The target is a MerR family DNA-binding transcriptional regulator from Candidatus Roizmanbacteria, possibly just one domain of it.

Target sequence: MSISTKPVRKISLDDLPDLLTIREVAEILRISPLTIKRWGKKGKLPAIRINSRGDRRYRKEVILRLLGVEEER

Starting nanobody, numbered sequentially like the target: QVQLVESGGGLVQAGGSLRLSCAASGRTSDDYNMGWFRQAPGKEREIVGAILPSGRYLYYADSVRGRVTISRDYAQNTVYLQMNSLKPEDTAVYYCAARPARSPLGVGRSDEQDYWGQGTQVTVSS

This is the structural model for those sequences.
């Protein structure tokens, strides 16, 4: 384990695309990919399959609602 | 046992800037989601922005997007809110809030925060 003194690179959620990878979701929600897949099966966080390999994507809109930062336009 | 103390509020002309600070004491701030909320007179407390537990992701409310920046100094356990191009409608009491980092779910909901600072008044005159 190492402690970094470098500035943390910051990403505004508004700047992210509408579809997020499982890695991005795991970082944002601080949950494991296994939990993300389980939530997908339960319908809490539906996965979108984007190719024949079965790569998963997740709607940012759903992530924002889970965070409680949902906003009206 | 986390104590939050805001500072940096005050009176400023429209178009001006202020930097708010929130110093956390007690347990390390790495264990908590930290964010900024505000409450204008007669309105409900609303999220302004938050820095998520990883420190990598930020959220900003639409009403302040493009005009505010949140940053965190992990060594000093301090979160900052830099506000630029201030408008009279930004007039409010600004609160720092924290909740356990184990789950960022609900980080934007005012009724799900564990700790609040005392608030600091920001008044923007026309």
């Amino acid at each position: 384990m190492s402690i970094s003194t470098k500035p943390v690179r910051k990403i505004s959620l508004d700047d992210l695309p509408d579809l997020l990878t499982i890695r991005e979701v795991a970082e944002i929600l601080r949950i494991s990919p296994l939990t993300i897949k389980r939530w997908g099966k339960k319908g809490k966080l539906p996965a979108i399959r984007i190719n024949s390999r079965g790569d998963r994507r997740y709607r940012k809109e759903v992530i924002l609602r889970l965070l409680g930062v949902e906003e009206e336009r | 046992q986390v104590q939050l103390v805001e500072s940096g509020g005050g009176l400023v002309q429209a178009g001006g800037s202020l930097r708010l600070s929130c110093a956390a004491s007690g347990r390390t701030s790495d264990d908590y989601n930290m964010g900024w909320f505000r409450q204008a007179p007669g309105k409900e407390r609303e999220i302004v922005g938050a820095i998520l537990p990883s420190g990598r992701y930020l959220y900003y409310a639409d009403s302040v997007r493009g005009r505010v920046t949140i940053s965190r100094d992990y060594a000093q356990n301090t979160v900052y809110l830099q506000m630029n191009s201030l408008k009279p409608e930004d007039t409010a009491v600004y609160y720092c809030a924290a909740r356990p980092a184990r789950s960022p779910l609900g980080v934007g909901r005012s009724d799900e925060q564990d700790y609040w600072g005392q608030g600091t008044q920001v008044t923007v005159s026309s």

All structures and changes in binding described here are predictions, not measurements.

Relative to the starting design, would S103T in CDR3 be expected to raise or lower binding?

Result: Neither; binding would likely stay about the same. The binder's Ser103 has no steady target contact, and threonine's extra methyl group only brings it to graze the target's Leu29, Arg30 and Ile31. The starting design remains the parent, the design on which the next variant is built.

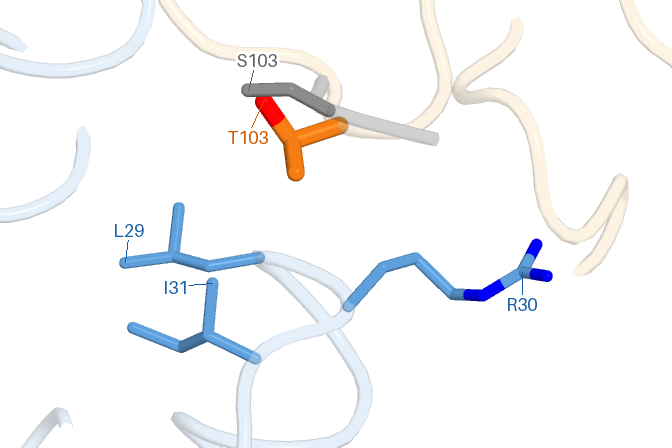
S103T, with the old side chain in gray, the new one in orange, and the target's Leu29, Arg30 and Ile31 in blue. Only one of the repeated predictions is pictured each time, with dashes for its possible hydrogen bonds; the text goes by what most predictions agree on, which may be fewer bonds.

How would you characterise the impact of L58T, in CDR2, on the bound state?

Result: The modelled bound state is stabilised. Like leucine, threonine rests against the target's Lys10 and keeps the backbone hydrogen bonds to its Ile11 and Leu13. Its branched side chain favours an extended backbone, which may suit this strand-like pairing. Elsewhere, the binder's Asp31 gains a salt bridge to the target's Arg30. This variant becomes the parent.

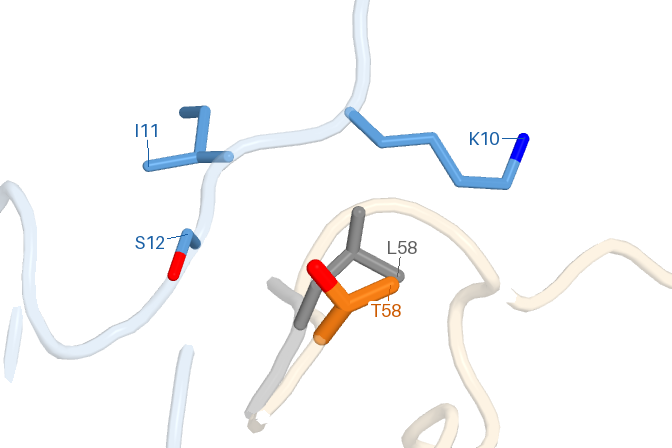
L58T beside the target's Lys10, Ile11 and Ser12.

With R102K and R109Q in CDR3, is binding tightened or loosened?

Result: Loosened, by the look of the prediction. Lys102 preserves the binder's backbone hydrogen bond to the target's Arg30. Gln109 still lies against the target's Gly68, but loses arginine's salt bridge to Glu72 and hydrogen bonds to the backbone of Arg65 and Leu66 on the target. Losing that long, charged side chain is a plausible cause, though the replacements are not separated. Neither is kept.

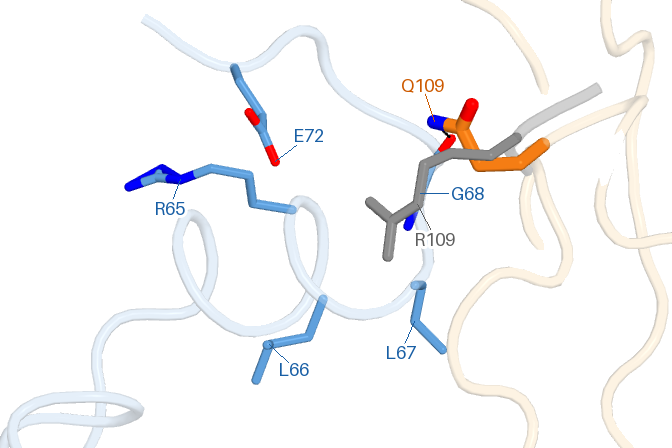
R109Q with the target's Arg65 to Gly68 and Glu72.

Would G106M with R109T, both in CDR3, be expected to raise or lower binding?

Result: Lower it sharply, most likely. The binder's Met106 keeps the backbone bonds to the target's Leu66 and Leu67 and adds contact with its Gly68. Thr109, however, gives up arginine's polar contacts and only brushes that glycine. The binder's Arg102 and Ser103 also lose hydrogen bonds, so the loop may be disturbed more widely. The parent stays.

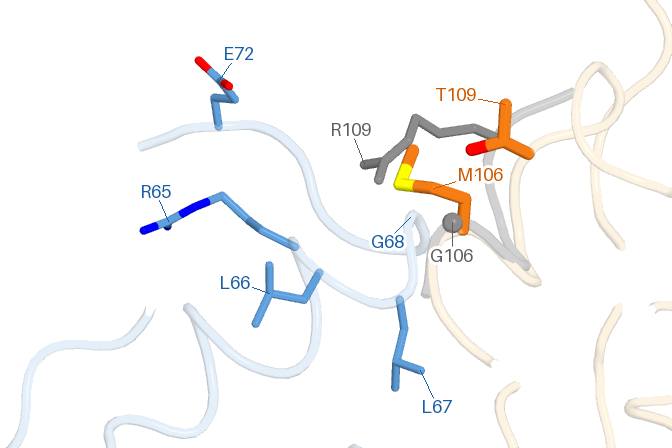
G106M and R109T with the target's Arg65 to Gly68 and Glu72.

What do T58S in CDR2 and P104W in CDR3 do to the bound state?

Result: It is predicted to be strongly destabilised. No reliable bound arrangement emerges, so the new contacts are unknown. In the parent, Pro104 nestles against the target's Leu29, Arg30 and Leu67, where tryptophan may be too bulky. Serine also removes a methyl group from the binder position beside the target's Lys10 and could share the blame. Both are dropped.

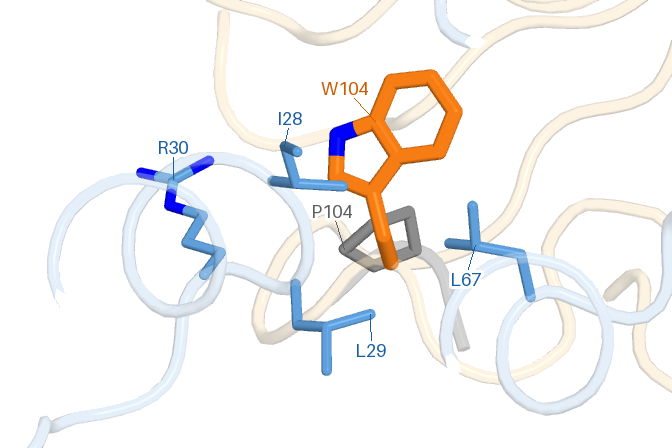
P104W near the target's Ile28, Leu29, Arg30 and Leu67.

With P104A and V107I in CDR3, is binding tightened or loosened?

Result: Tightened, according to the model. The binder's Ala104 touches less of the target than proline does, but forms a new backbone hydrogen bond with the target's Leu29. Alanine has the backbone NH that proline lacks, and is small enough to approach closely. Ile107 retains valine's backbone bond and packing with the target's Leu67, with slightly more hydrophobic bulk. Either could contribute, and both pass into the new parent.

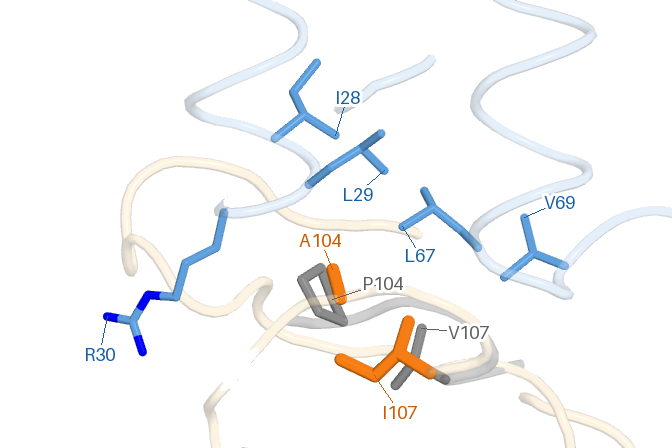
P104A and V107I with the target's Ile28 to Arg30, Leu67 and Val69.

Would A104I, at that same CDR3 position, be expected to raise or lower binding?

Result: Lower it greatly, most likely. Isoleucine packs against the target's Leu29 and Leu67, but the backbone bond to Leu29 disappears, as does the one from the binder's Ala101 to the target's Arg30. The branched side chain probably holds the loop away, costing more than the extra hydrophobic contact repays. Alanine stays.

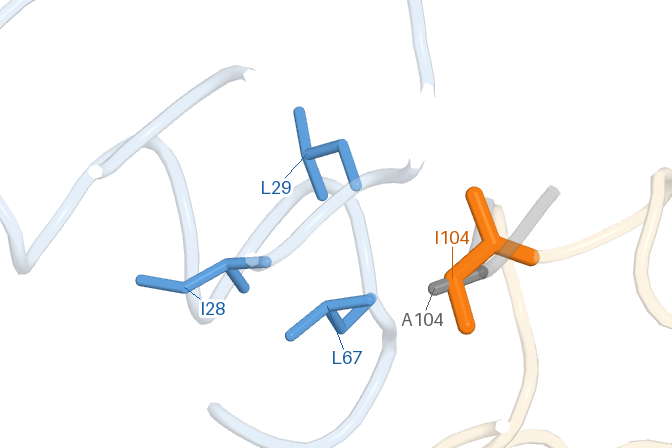
A104I beside the target's Ile28, Leu29 and Leu67.

How would you characterise the impact of I51V and Y57S, in CDR2, on the bound state?

Result: It is severely destabilised in the prediction, with no dependable placement of the binder. The parent's Tyr57 lies against the target's Ile11, Leu13, Leu16, Glu27 and Ile28, and hydrogen bonds to that glutamate. Serine cannot fill this largely hydrophobic site. That probably matters more than trimming the binder's Ile51 beside the target's Lys10, though neither is tested alone. The parent stays.

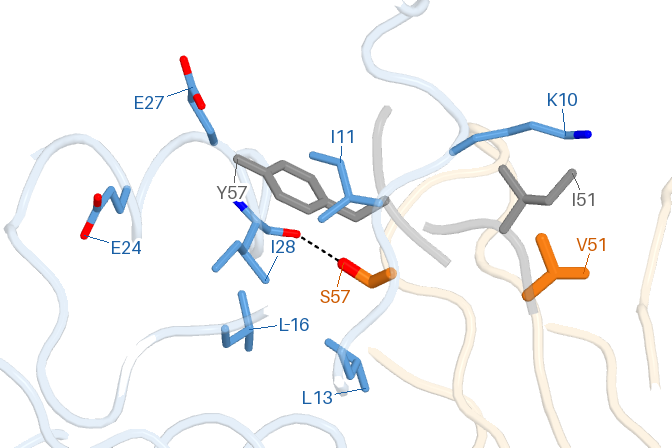
Y57S and I51V with target residues including Lys10, Ile11, Leu13, Leu16, Glu27 and Ile28.

With S103T, now in the CDR3 that carries Ala104 and Ile107, is binding tightened or loosened?

Result: Much loosened, the model suggests. Serine grazes the target's Leu29 to Ile31, while threonine makes no steady contact. The binder's Leu52 shifts from the target's Leu13 to its Leu67, and the binder's Ile47 and Gly55 lose contacts. These changes do not clearly explain so large an effect, but a replacement that is neutral in one parent can evidently be costly in another. Serine stays.

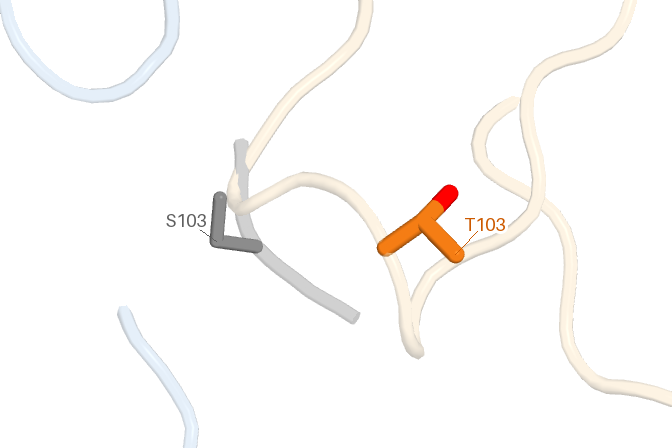
S103T, with the old binder laid onto the new pose and no target residue close enough to draw.

Would S103E with G108S, both in CDR3, be expected to raise or lower binding?

Result: Lower it substantially, most likely. The binder's Glu103 finds no steady partner, even with the target's Arg30 in the vicinity. Ser108 hydrogen bonds to the backbone of the target's Gly68 and touches its Val69, but loses glycine's backbone bond to the target's Leu67. Glycine may permit a loop shape that serine resists, although either replacement could be responsible. Neither is kept.

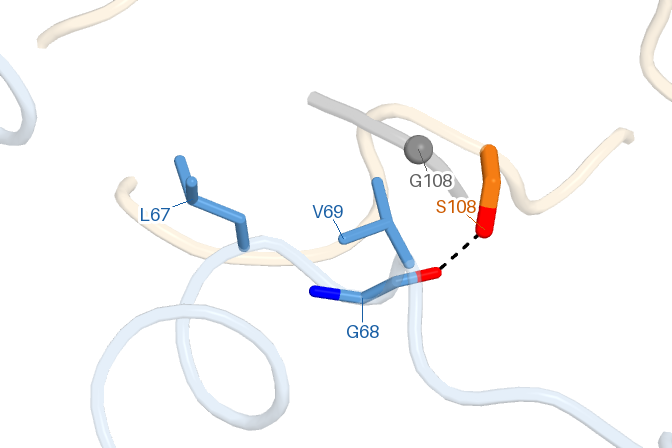
G108S beside the target's Leu67, Gly68 and Val69.

What does L52Y, in CDR2, do to the bound state?

Result: The bound state is predicted to be greatly destabilised. The binder's Leu52 sits against the target's Leu13 and Ile28, whereas the tyrosine variant yields no trustworthy complex. Its hydroxyl might be poorly accommodated among these hydrophobic side chains, but there are no contacts to confirm that. Leucine remains in the parent.

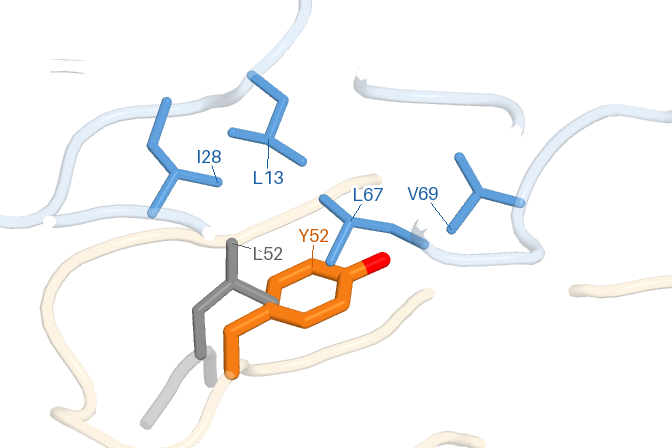
L52Y near the target's Leu13, Ile28, Leu67 and Val69.

With L52S in CDR2 and S103K in CDR3, is binding tightened or loosened?

Result: Loosened considerably, by the look of the model. Neither new side chain holds a steady contact. Serine abandons leucine's packing against the target's Leu13 and Ile28, and the binder's Tyr57 loses touch with the target's Leu16. An underfilled hydrophobic patch is a likely cost, though the lysine may add its own. Both are discarded.

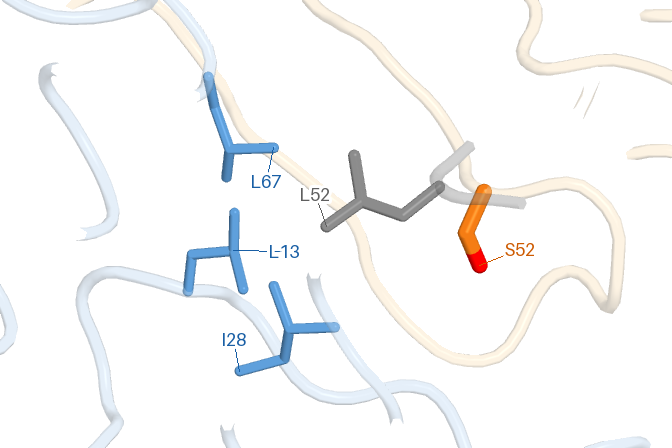
L52S with the target's Leu13, Ile28 and Leu67.

Would A101Y with A104V, both in CDR3, be expected to raise or lower binding?

Result: Lower it markedly, most likely. The binder's Tyr101 leans on the target's Arg30 and hydrogen bonds to its backbone. Val104 behaves like the earlier isoleucine, touching the target's Leu29 and Leu67 while losing the backbone bond to Leu29. That repetition suggests branching is unwelcome here, although tyrosine's share is unknown. The parent keeps both alanines.

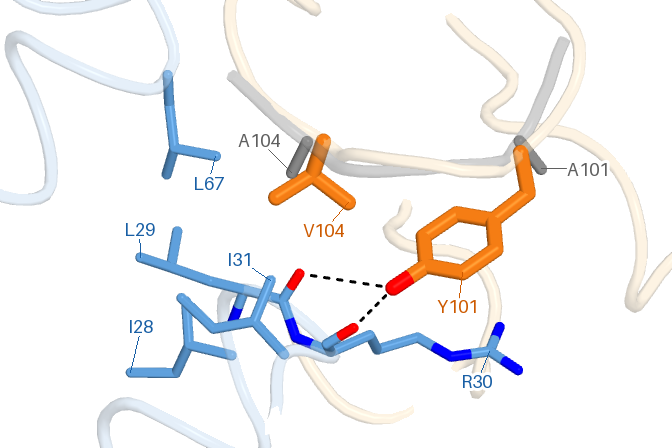
A104V and A101Y with the target's Ile28 to Ile31 and Leu67.

How would you characterise the impact of R56H, in CDR2, on the bound state?

Result: The computed bound state is strongly destabilised. Histidine keeps the backbone bond to the target's Ile11 and touches its Val8, but loses arginine's packing on Ile11 and salt bridge to the target's Glu27. Shorter and mostly uncharged, it is presumably a poor partner for that acid. Arginine stays.

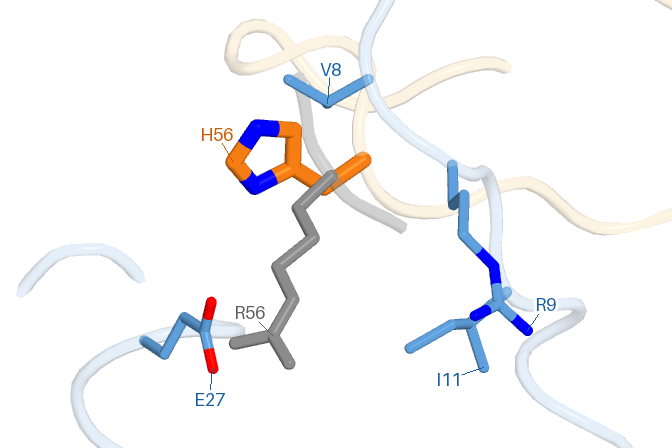
R56H with the target's Val8, Arg9, Ile11 and Glu27.

With L52W in CDR2 and P100G in CDR3, is binding tightened or loosened?

Result: Tightened, the prediction indicates. The binder's Trp52 keeps leucine's contacts with the target's Leu13 and Ile28, extends to its Arg30 and Leu67, and hydrogen bonds to the backbone of Ile28. Unlike tyrosine, tryptophan may combine broad coverage with a well-placed donor, its ring NH. The binder's Asp31 trades its salt bridge to the target's Arg30 for a backbone hydrogen bond, and the binder's Asn33 also bonds to that arginine. Position 100 has no steady contact before or after, but glycine could help by freeing the loop. Both replacements enter the parent.

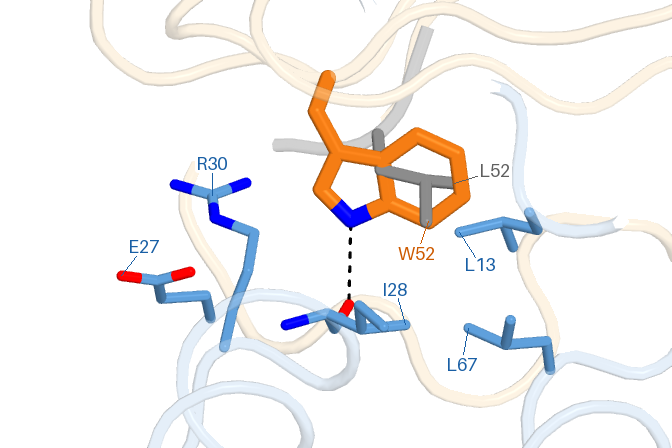
L52W with the target's Leu13, Glu27, Ile28, Arg30 and Leu67.

Would N33D in CDR1 with T58Y in CDR2 be expected to raise or lower binding?

Result: Lower it, most likely. The binder's Asp33 turns a hydrogen bond with the target's Arg30 into a salt bridge, but the binder's Asp31 and Trp52 lose their contacts with that arginine. Tyr58 keeps threonine's contacts with the target's Lys10, Ile11 and Leu13. The new charge pair may come at its neighbours' expense, though tyrosine could also be responsible. Neither is retained.

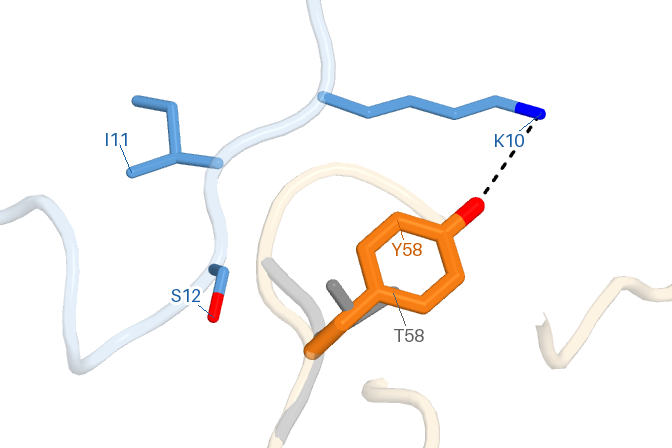
T58Y beside the target's Lys10, Ile11 and Ser12.

What do W52A and Y59V, in CDR2, do to the bound state?

Result: It is heavily destabilised in the model. Alanine surrenders tryptophan's broad packing and hydrogen bond, merely brushing the target's Arg30. The binder's Val59 still touches the target's Leu13 and Val69, but has no hydroxyl to bond with the latter's backbone. Each ring seems to supply both surface and a polar anchor, and the parent keeps them.

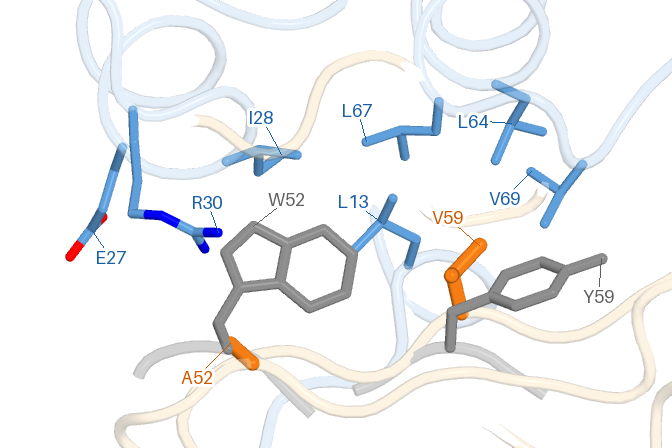
W52A and Y59V with target residues including Leu13, Ile28, Arg30, Leu67 and Val69.

With Y32W in CDR1, is binding tightened or loosened?

Result: Seemingly neither, in the prediction. The binder's Tyr32 has no steady contact, and tryptophan only skims the target's Arg30. The binder's Asp31 regains its salt bridge to that arginine without evident benefit. The parent stays.

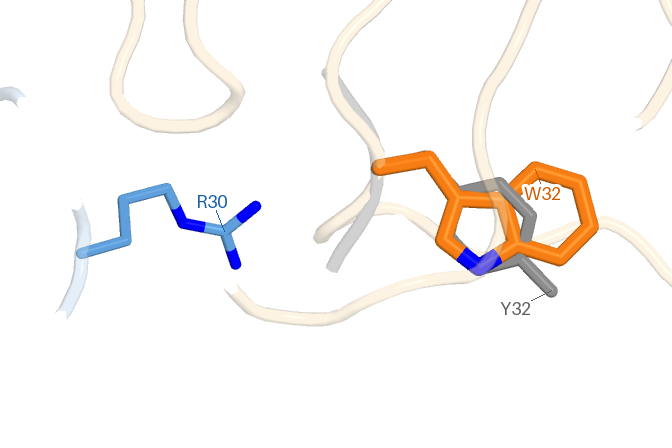
Y32W near the target's Arg30.

The best design overall carries L52W, L58T, P100G, P104A and V107I. It is predicted to bind far better than the starting nanobody, with a confidently modelled interface.

Final sequence: QVQLVESGGGLVQAGGSLRLSCAASGRTSDDYNMGWFRQAPGKEREIVGAIWPSGRYTYYADSVRGRVTISRDYAQNTVYLQMNSLKPEDTAVYYCAARGARSALGIGRSDEQDYWGQGTQVTVSS

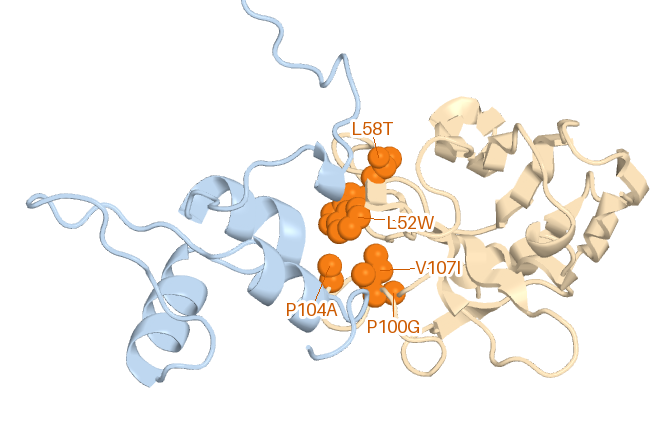
The final complex, with the target in pale blue, the binder in pale orange, and side chains that differ from the start as orange spheres.

For this target, the predictions favour a binder that covers the hydrophobic surface around the target's Leu13, Ile28 and Leu67 while hydrogen bonding to nearby backbone. In CDR2, that means the aromatic, hydrogen-bonding side chains of Trp52, Tyr57 and Tyr59, a long positive Arg56 facing the target's Glu27, and Thr58 pairing with the backbone of the target's Ile11 and Leu13.

In CDR3, they favour a small Ala104 against the target's Leu29, and a hydrophobic Ile107 between Gly106 and Gly108, whose backbones follow the target's Leu66 and Leu67. The binder's Ser103 and Arg109 are best left alone, and its Asp31 and Asn33 provide polar partners for the target's Arg30.

The predictions discourage branched or bulky residues at binder position 104, small residues or tyrosine at 52, and shortening Arg56 or Tyr57, though several of these lessons rest on paired replacements. An added contact or salt bridge is not enough in itself, particularly when existing hydrogen bonds are lost along the way.